How do you grip a greasy patch with charges along its edge? That is the problem posed by this site on a FimD/PapC C-terminal domain-containing protein from Enterobacterales. Its strands and loops offer leucine, methionine and aromatic rings alongside an aspartate and a lysine, so a binder has to bury nonpolar surface without leaving polar groups stranded.

The target sequence: MPDNAEAVQSTQYATLTEGAIGYRKFNVIEGQKILATITLADNSYPPFGASVTNKSNKEVGIVSDKGFVYLAGINPLESLDVLWGDDTRCHIQLPEKIDGTMANVMLLPCK

The starting binder, a nanobody: EVQLVESGGGLVQAGGSLRLSCVASGITVSRSPLAWYRQPPGNERDWVATIFLDFISYADSVKGRFTVSRDNAKNTLYLQMNSLEPEDTATYYCWDYQNKIWGQGTLVTVSS

Backbone model:
């Protein structure tokens, strides 16, 4: 998906749009935010404290109890890595449509 | 056993303020994904706000007027409601995403 997605996704984007703050909402720049449950292939959860990183090696979340994680700075179709014990353990493929509210919890299988 | 107990509801005039409390037991509020919902009379429950760790998100209808906060020592979640409108009239509930537990609710009535 292009960074300047005016033609494909509705974006209030230049890096900046005008208002009191001077700029558009940073959804495209900062990525999106979700509350999710990560599940493993055996239907268990990553351990408490497992790290979730993007392909730029930036941490986008830390797993809490029962696989719950707040993910921030993520983008549609992005692949994420889940790590614990110094190893990458599985990967998450984000879908094309991500609900950017935390009203719902996304189920994210990690394969 | 997880319990959530809301309080602080009441009758308030339009433009006024209230602070709701949700006292939790059986979970640690600072580490739990929690939400405020509201149910207007005769309607479905609507999402109001969610808090998890340092992240807070609000429904558009309340953004800028409502603020979620926590007091970790009291294991309590708060909803500060300012600039109240008659459309904010509802029973307000806290919700625990992990255990799928609702509180009993606290009624807020905003009069014009």

Residues are numbered sequentially along each chain, not by an antibody scheme. Every structure and binding effect here is computed, and none has been tested at the bench. Each mutant is compared with its parent, the best design so far.

## Two polar contacts

Would R31L+N99G likely compromise the binder's hold?

Prediction: Yes, it likely weakens. In the parent, Arg31 forms a salt bridge with target Asp65, and Asn99 hydrogen-bonds to target Lys66. Neither replacement has a side chain that can do this, though the mutant's placement is too uncertain to show what goes missing. The parent stays.

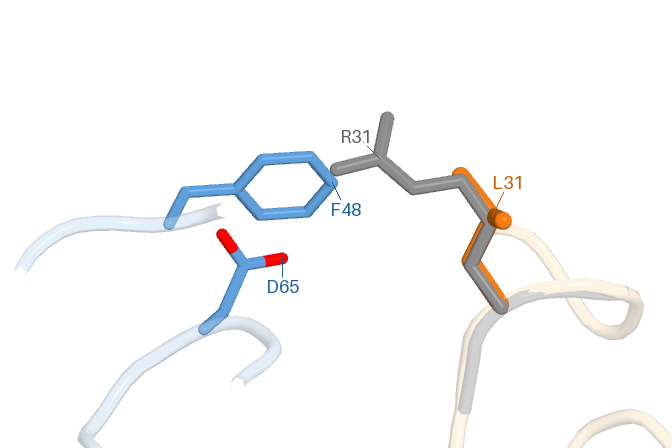
R31L overlaid on the parent's pose, with the old side chain gray, the new one orange, and target Phe48 and Asp65 blue. Dashes in these pictures mark polar contacts in a single prediction; a bond that most other predictions lack is treated as absent in the text.

## A glycine and a tyrosine

Suppose someone swaps in S57G+Q98Y. Is that an upgrade for binding?

Prediction: Yes, a big one. Binder Tyr98 gives up glutamine's hydrogen bond to the target's Asp65 backbone, but lies against Lys66 as well as Phe68. Binder Gly57 only grazes target Met102, where serine packed. The binder also loses contacts from Tyr97 to Leu35 and from Asn99 to Lys66.

The broad ring may bury more surface, or glycine may allow a closer fit. Both mutations carry forward.

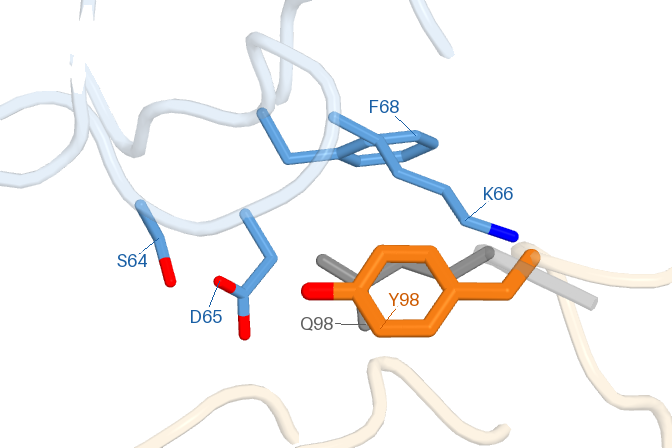
Q98Y beside target Ser64, Asp65, Lys66 and Phe68.

## Trading hydroxyls

Quick question: does F55Y+Y97F improve binding?

Prediction: Yes, binding goes up. Binder residue 55 still rests on target Tyr70 and Met102. Binder Phe97 keeps touching target Phe68 and Val105 but loses tyrosine's hydrogen bonds to the Met102 and Ala103 backbone, and the pose shifts. Those bonds may not have repaid the cost of pulling a hydroxyl out of water. This mutant becomes the parent.

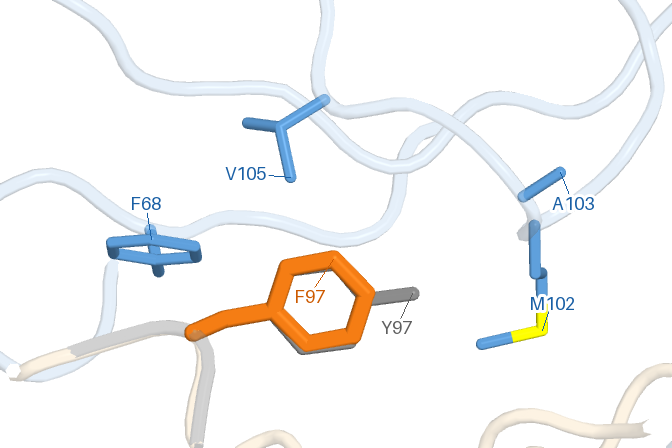
Y97F near target Phe68, Met102, Ala103 and Val105, with the old binder overlaid on the new pose.

## Valine at 57

What is the verdict on G57V?

Prediction: Strongly detrimental. The parent's Gly57 just brushes target Met102, and the mutant finds no reliable binding position. Since serine fit here earlier, valine's branched bulk may be the trouble. Glycine stays.

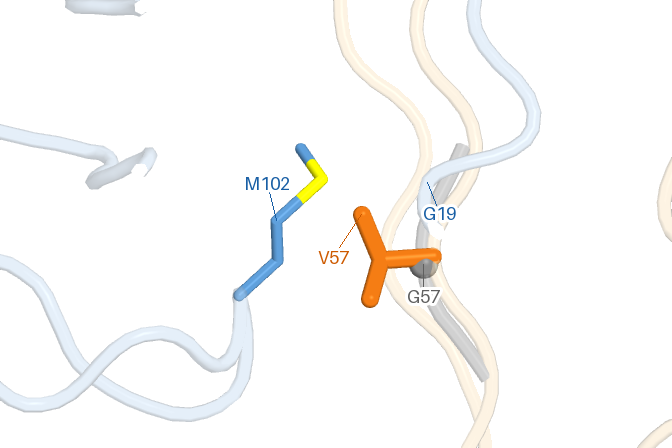
G57V overlaid on the parent's pose, near target Gly19 and Met102.

## Isoleucine at 32

Would S32I likely loosen the binder's grip?

Prediction: Unlikely; the grip probably tightens. Ser32, in the binder's CDR1 loop, has no consistent partner, whereas isoleucine reaches target Phe68 and plausibly shields more of its ring from water. Binder Arg31, Pro33 and Tyr98 gain packing against target Asp65, Leu35 and Tyr45, respectively, although Tyr98 leaves Asp65. Ile32 is kept.

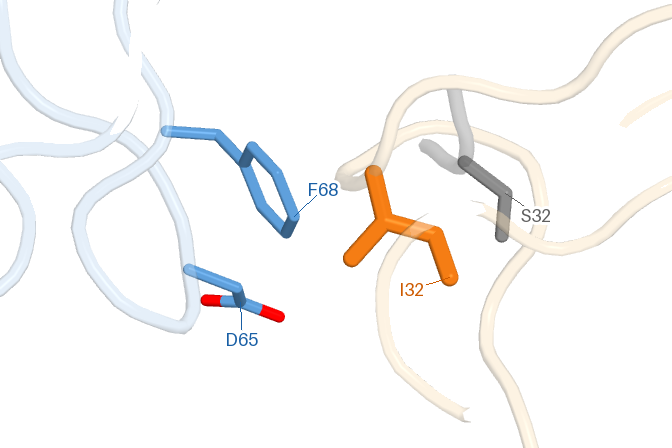
S32I beside target Asp65 and Phe68.

## Resizing two CDR2 residues

Suppose T50F+Y55V goes in. Would binding benefit?

Prediction: No, it is a major downgrade. Binder Thr50 packs against target Met102 and hydrogen-bonds to its backbone, while binder Tyr55 covers Tyr70 and Met102. The mutant cannot be placed with confidence. Phenylalanine cannot make threonine's bond and valine has less reach than a ring, so either could be responsible. Both are dropped.

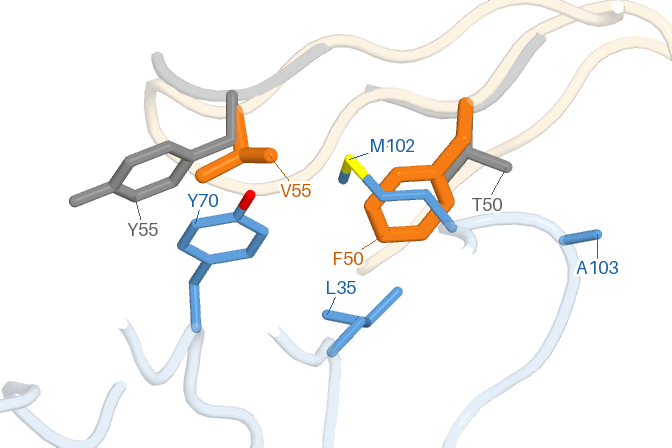
T50F+Y55V overlaid on the parent's pose, near target Leu35, Tyr70, Met102 and Ala103.

## Isoleucine at 52

Does F52I make the nanobody bind better?

Prediction: No, it binds worse. In CDR2, isoleucine touches the same target residues as phenylalanine: Leu35, Ser64, Phe68, Val69 and Tyr70. Elsewhere, binder Arg31 and Leu53 gain contacts, but binder Ile32, Tyr55 and Tyr98 lose target Phe68, Met102 and Tyr45, respectively. The flat ring may seat the surrounding loops better. Phe52 remains.

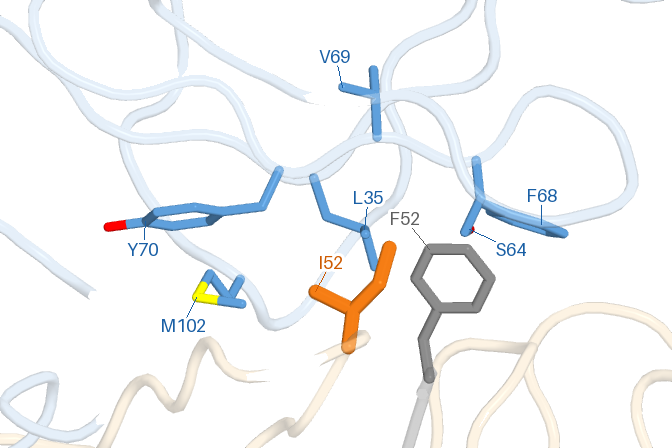
F52I among target Leu35, Ser64, Phe68, Val69, Tyr70 and Met102.

## Neighbors in CDR1

And the verdict on I32S+P33V?

Prediction: Highly detrimental. Binder Ser32 surrenders the contact with target Phe68. Binder Val33 keeps Phe68 but loses proline's contact with target Leu35, and binder Arg31 stops packing against Asp65. Undoing the earlier gain probably costs something, and losing proline's rigidity may add to it. The parent stands.

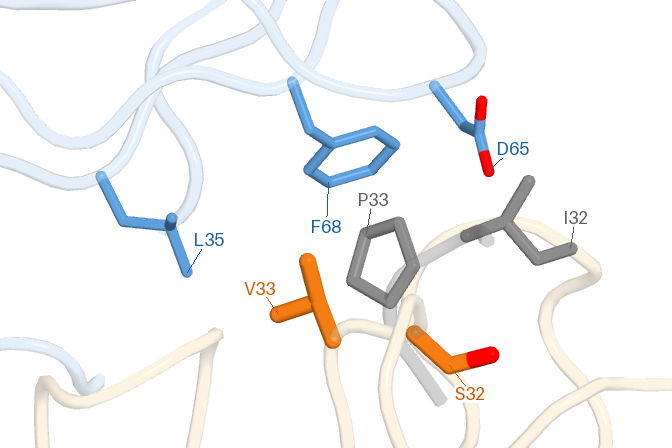
I32S+P33V beside target Leu35, Asp65 and Phe68.

## The hydroxyl at 55

Would Y55F likely compromise the hold on the target?

Prediction: Unlikely; it probably stays about the same. Either ring lies against target Tyr70 and Met102, so the hydroxyl looks dispensable. That suggests Y97F drove the earlier gain from F55Y+Y97F. The parent keeps Tyr55.

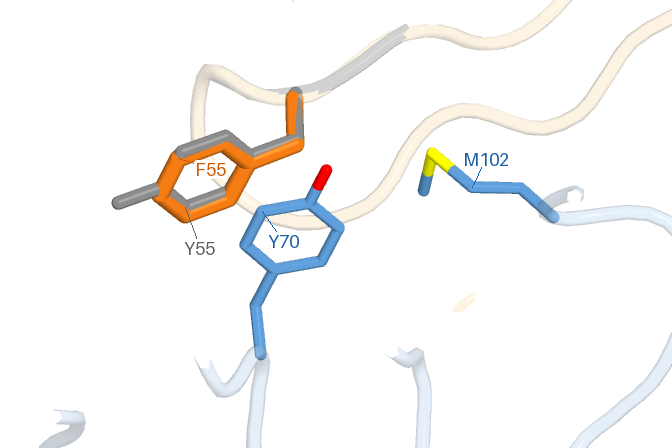
Y55F near target Tyr70 and Met102, with the old binder overlaid on the new pose.

## Positions 30 and 55

Suppose someone tries S30G+Y55F. Is that a step up for binding?

Prediction: Yes, an upgrade. Binder Phe55 now reaches target Ala7 along with Tyr70 and Met102. Because Y55F alone is neutral, the gain points to S30G, yet neither serine nor glycine at this CDR1 position steadily touches the target. An effect on loop shape is only a guess. Both mutations carry forward.

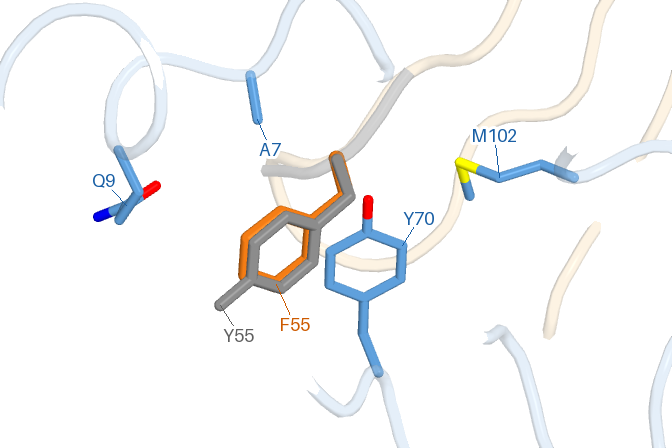
Y55F near target Ala7, Gln9, Tyr70 and Met102, with the old binder overlaid on the new pose.

## A lysine and an isoleucine

Quick question: does R31K+F52I strengthen binding?

Prediction: No, it binds much worse. Binder Lys31 keeps arginine's contacts with target Phe48, Ser64 and Asp65, adding a backbone hydrogen bond to Asp65. Binder Ile52, however, loses target Val69 and Tyr70. The pose shifts, and despite some new packing elsewhere, binder Phe55 and Tyr98 leave target Met102 and Tyr45, respectively. F52I is a suspect from its solo result, while lysine's share is unclear. Neither is kept.

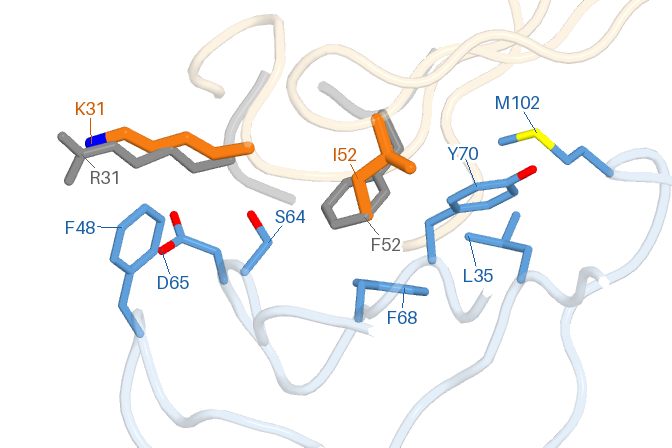
R31K+F52I among target Leu35, Phe48, Ser64, Asp65, Phe68 and Tyr70.

## Positions 31 and 98

What is the call on R31F+Y98I?

Prediction: Very detrimental. Binder Phe31 retains the backbone hydrogen bond to target Ser64 but not arginine's packing against Phe48 and Asp65. Binder Ile98 touches target Lys66 and Phe68 but misses Tyr45. The pose moves, and binder Ile32 loses Phe68. The original side chains' longer reach may matter, and both stay.

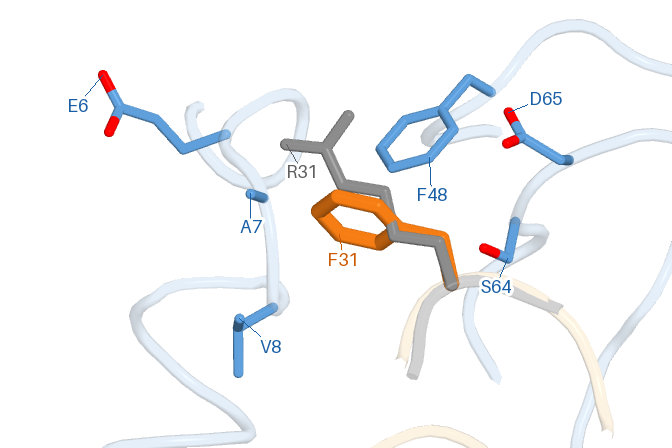
R31F near target Phe48, Ser64 and Asp65, with the old binder overlaid on the new pose.

## A hydroxyl and an isomer

Would F52Y+I56L likely weaken the hold?

Prediction: Yes, it likely does. Binder Tyr52 keeps most of phenylalanine's packing and hydrogen-bonds to target Ser64 and the Phe68 backbone. Binder Phe97 gains target Ala103, but binder Arg31 loses Phe48 and its bond to Ser64, and Tyr98 loses Tyr45. Binder residue 56 hardly meets the target in either form. The new bonds may come at the expense of existing contacts. The parent is unchanged.

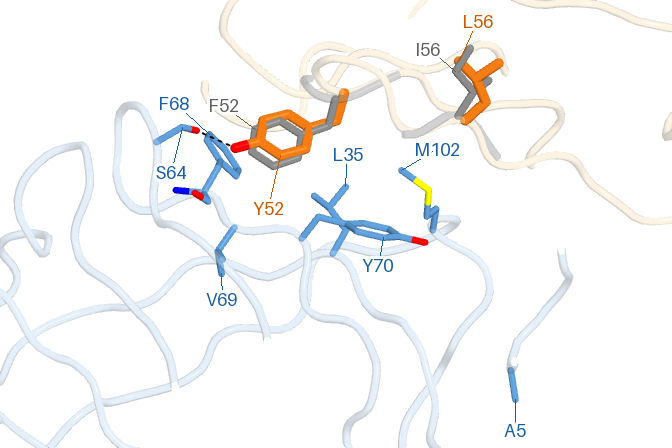
F52Y+I56L among target Ala5, Leu35, Ser64, Phe68, Val69, Tyr70 and Met102.

## Positions 50 and 56

Suppose T50R+I56L is swapped in. Would that upgrade binding?

Prediction: No, it is a steep downgrade. No dependable pose emerges. Binder Ile56 only skims target Ala5 and Met102, whereas binder Thr50 sits against Met102 and bonds to its backbone. A long, charged arginine plausibly fits poorly there, though it is not tested alone. Both mutations are discarded.

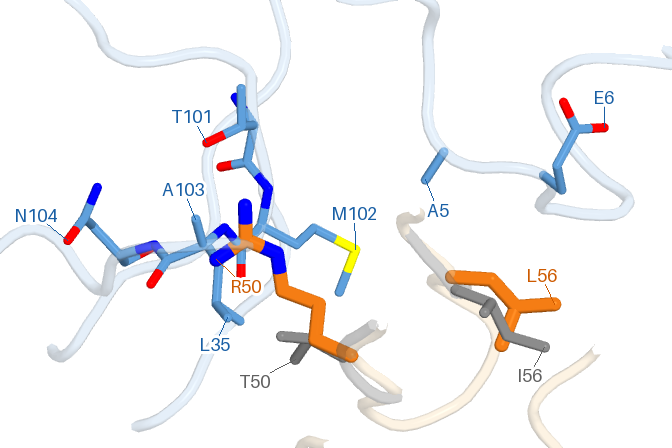
T50R+I56L overlaid on the parent's pose, near target Ala5, Glu6, Leu35, Met102 and Ala103.

## Positions 33 and 55

Does P33K+F55L give a tighter binder?

Prediction: No, binding falls sharply. The parent's Pro33 lies against target Leu35 and Phe68, and its Phe55 against Ala7, Tyr70 and Met102. The mutant's position is unresolved, but a charge on that greasy patch or the loss of a ring could each hurt. The parent holds.

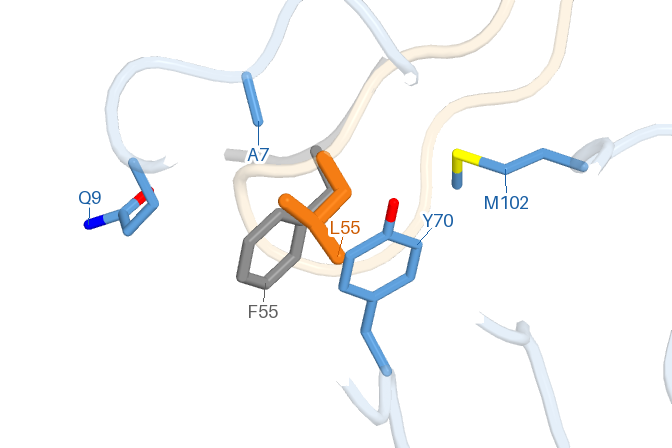
F55L overlaid on the parent's pose, near target Ala7, Gln9, Tyr70 and Met102.

## A lysine and a serine

Verdict on R31K+G57S?

Prediction: Strongly detrimental. The pose shifts, and binder Lys31 merely grazes target Asp65, losing arginine's contacts with Phe48 and Ser64. Binder Ser57 packs against target Met102, which glycine only skims, and may nudge the nanobody out of place. The two effects cannot be separated, and neither mutation is kept.

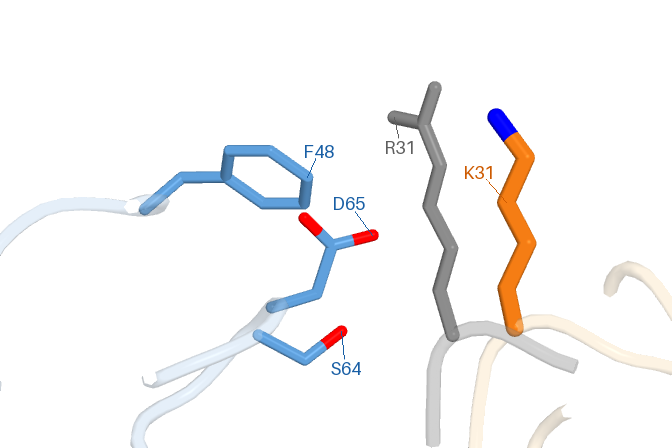
R31K beside target Phe48, Ser64 and Asp65.

## What this target wants

The best design carries S30G+S32I+S57G+Y97F+Q98Y and is predicted to bind far better than the start, with a confidently modeled interface.

Its sequence: EVQLVESGGGLVQAGGSLRLSCVASGITVGRIPLAWYRQPPGNERDWVATIFLDFIGYADSVKGRFTVSRDNAKNTLYLQMNSLEPEDTATYYCWDFYNKIWGQGTLVTVSS

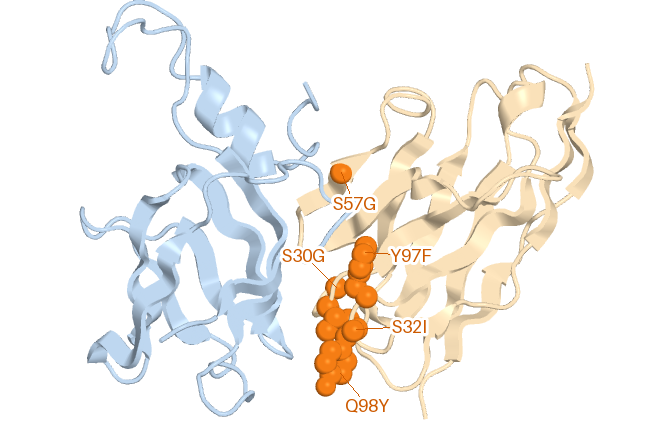
The final complex, with the target pale blue, the binder pale orange, and side chains that differ from the start as orange spheres.

The predictions favor surrounding target Phe68 with largely nonpolar side chains: binder Ile32, Pro33, Phe52 and Tyr98. Phenylalanine at 52 spans the strands, and tyrosine at 98 extends to target Tyr45 and Lys66. Binder Phe97 covers target Val105, while Arg31 lies along target Phe48 and Asp65.

Around target Met102, the favored binder has framework Trp47, a small hydrogen-bonding Thr50 and an aromatic ring at 55. Glycine suits binder positions 30 and 57, despite little or no contact.

The models argue against valine at 57 and isoleucine at 52. With less certainty, because these mutations come in pairs, they also discourage bulk at 50, charge at 33, tyrosine at 52, losing the rings at 55 or 98, and replacing Arg31. Overall, they favor snug packing over extra hydrogen bonds.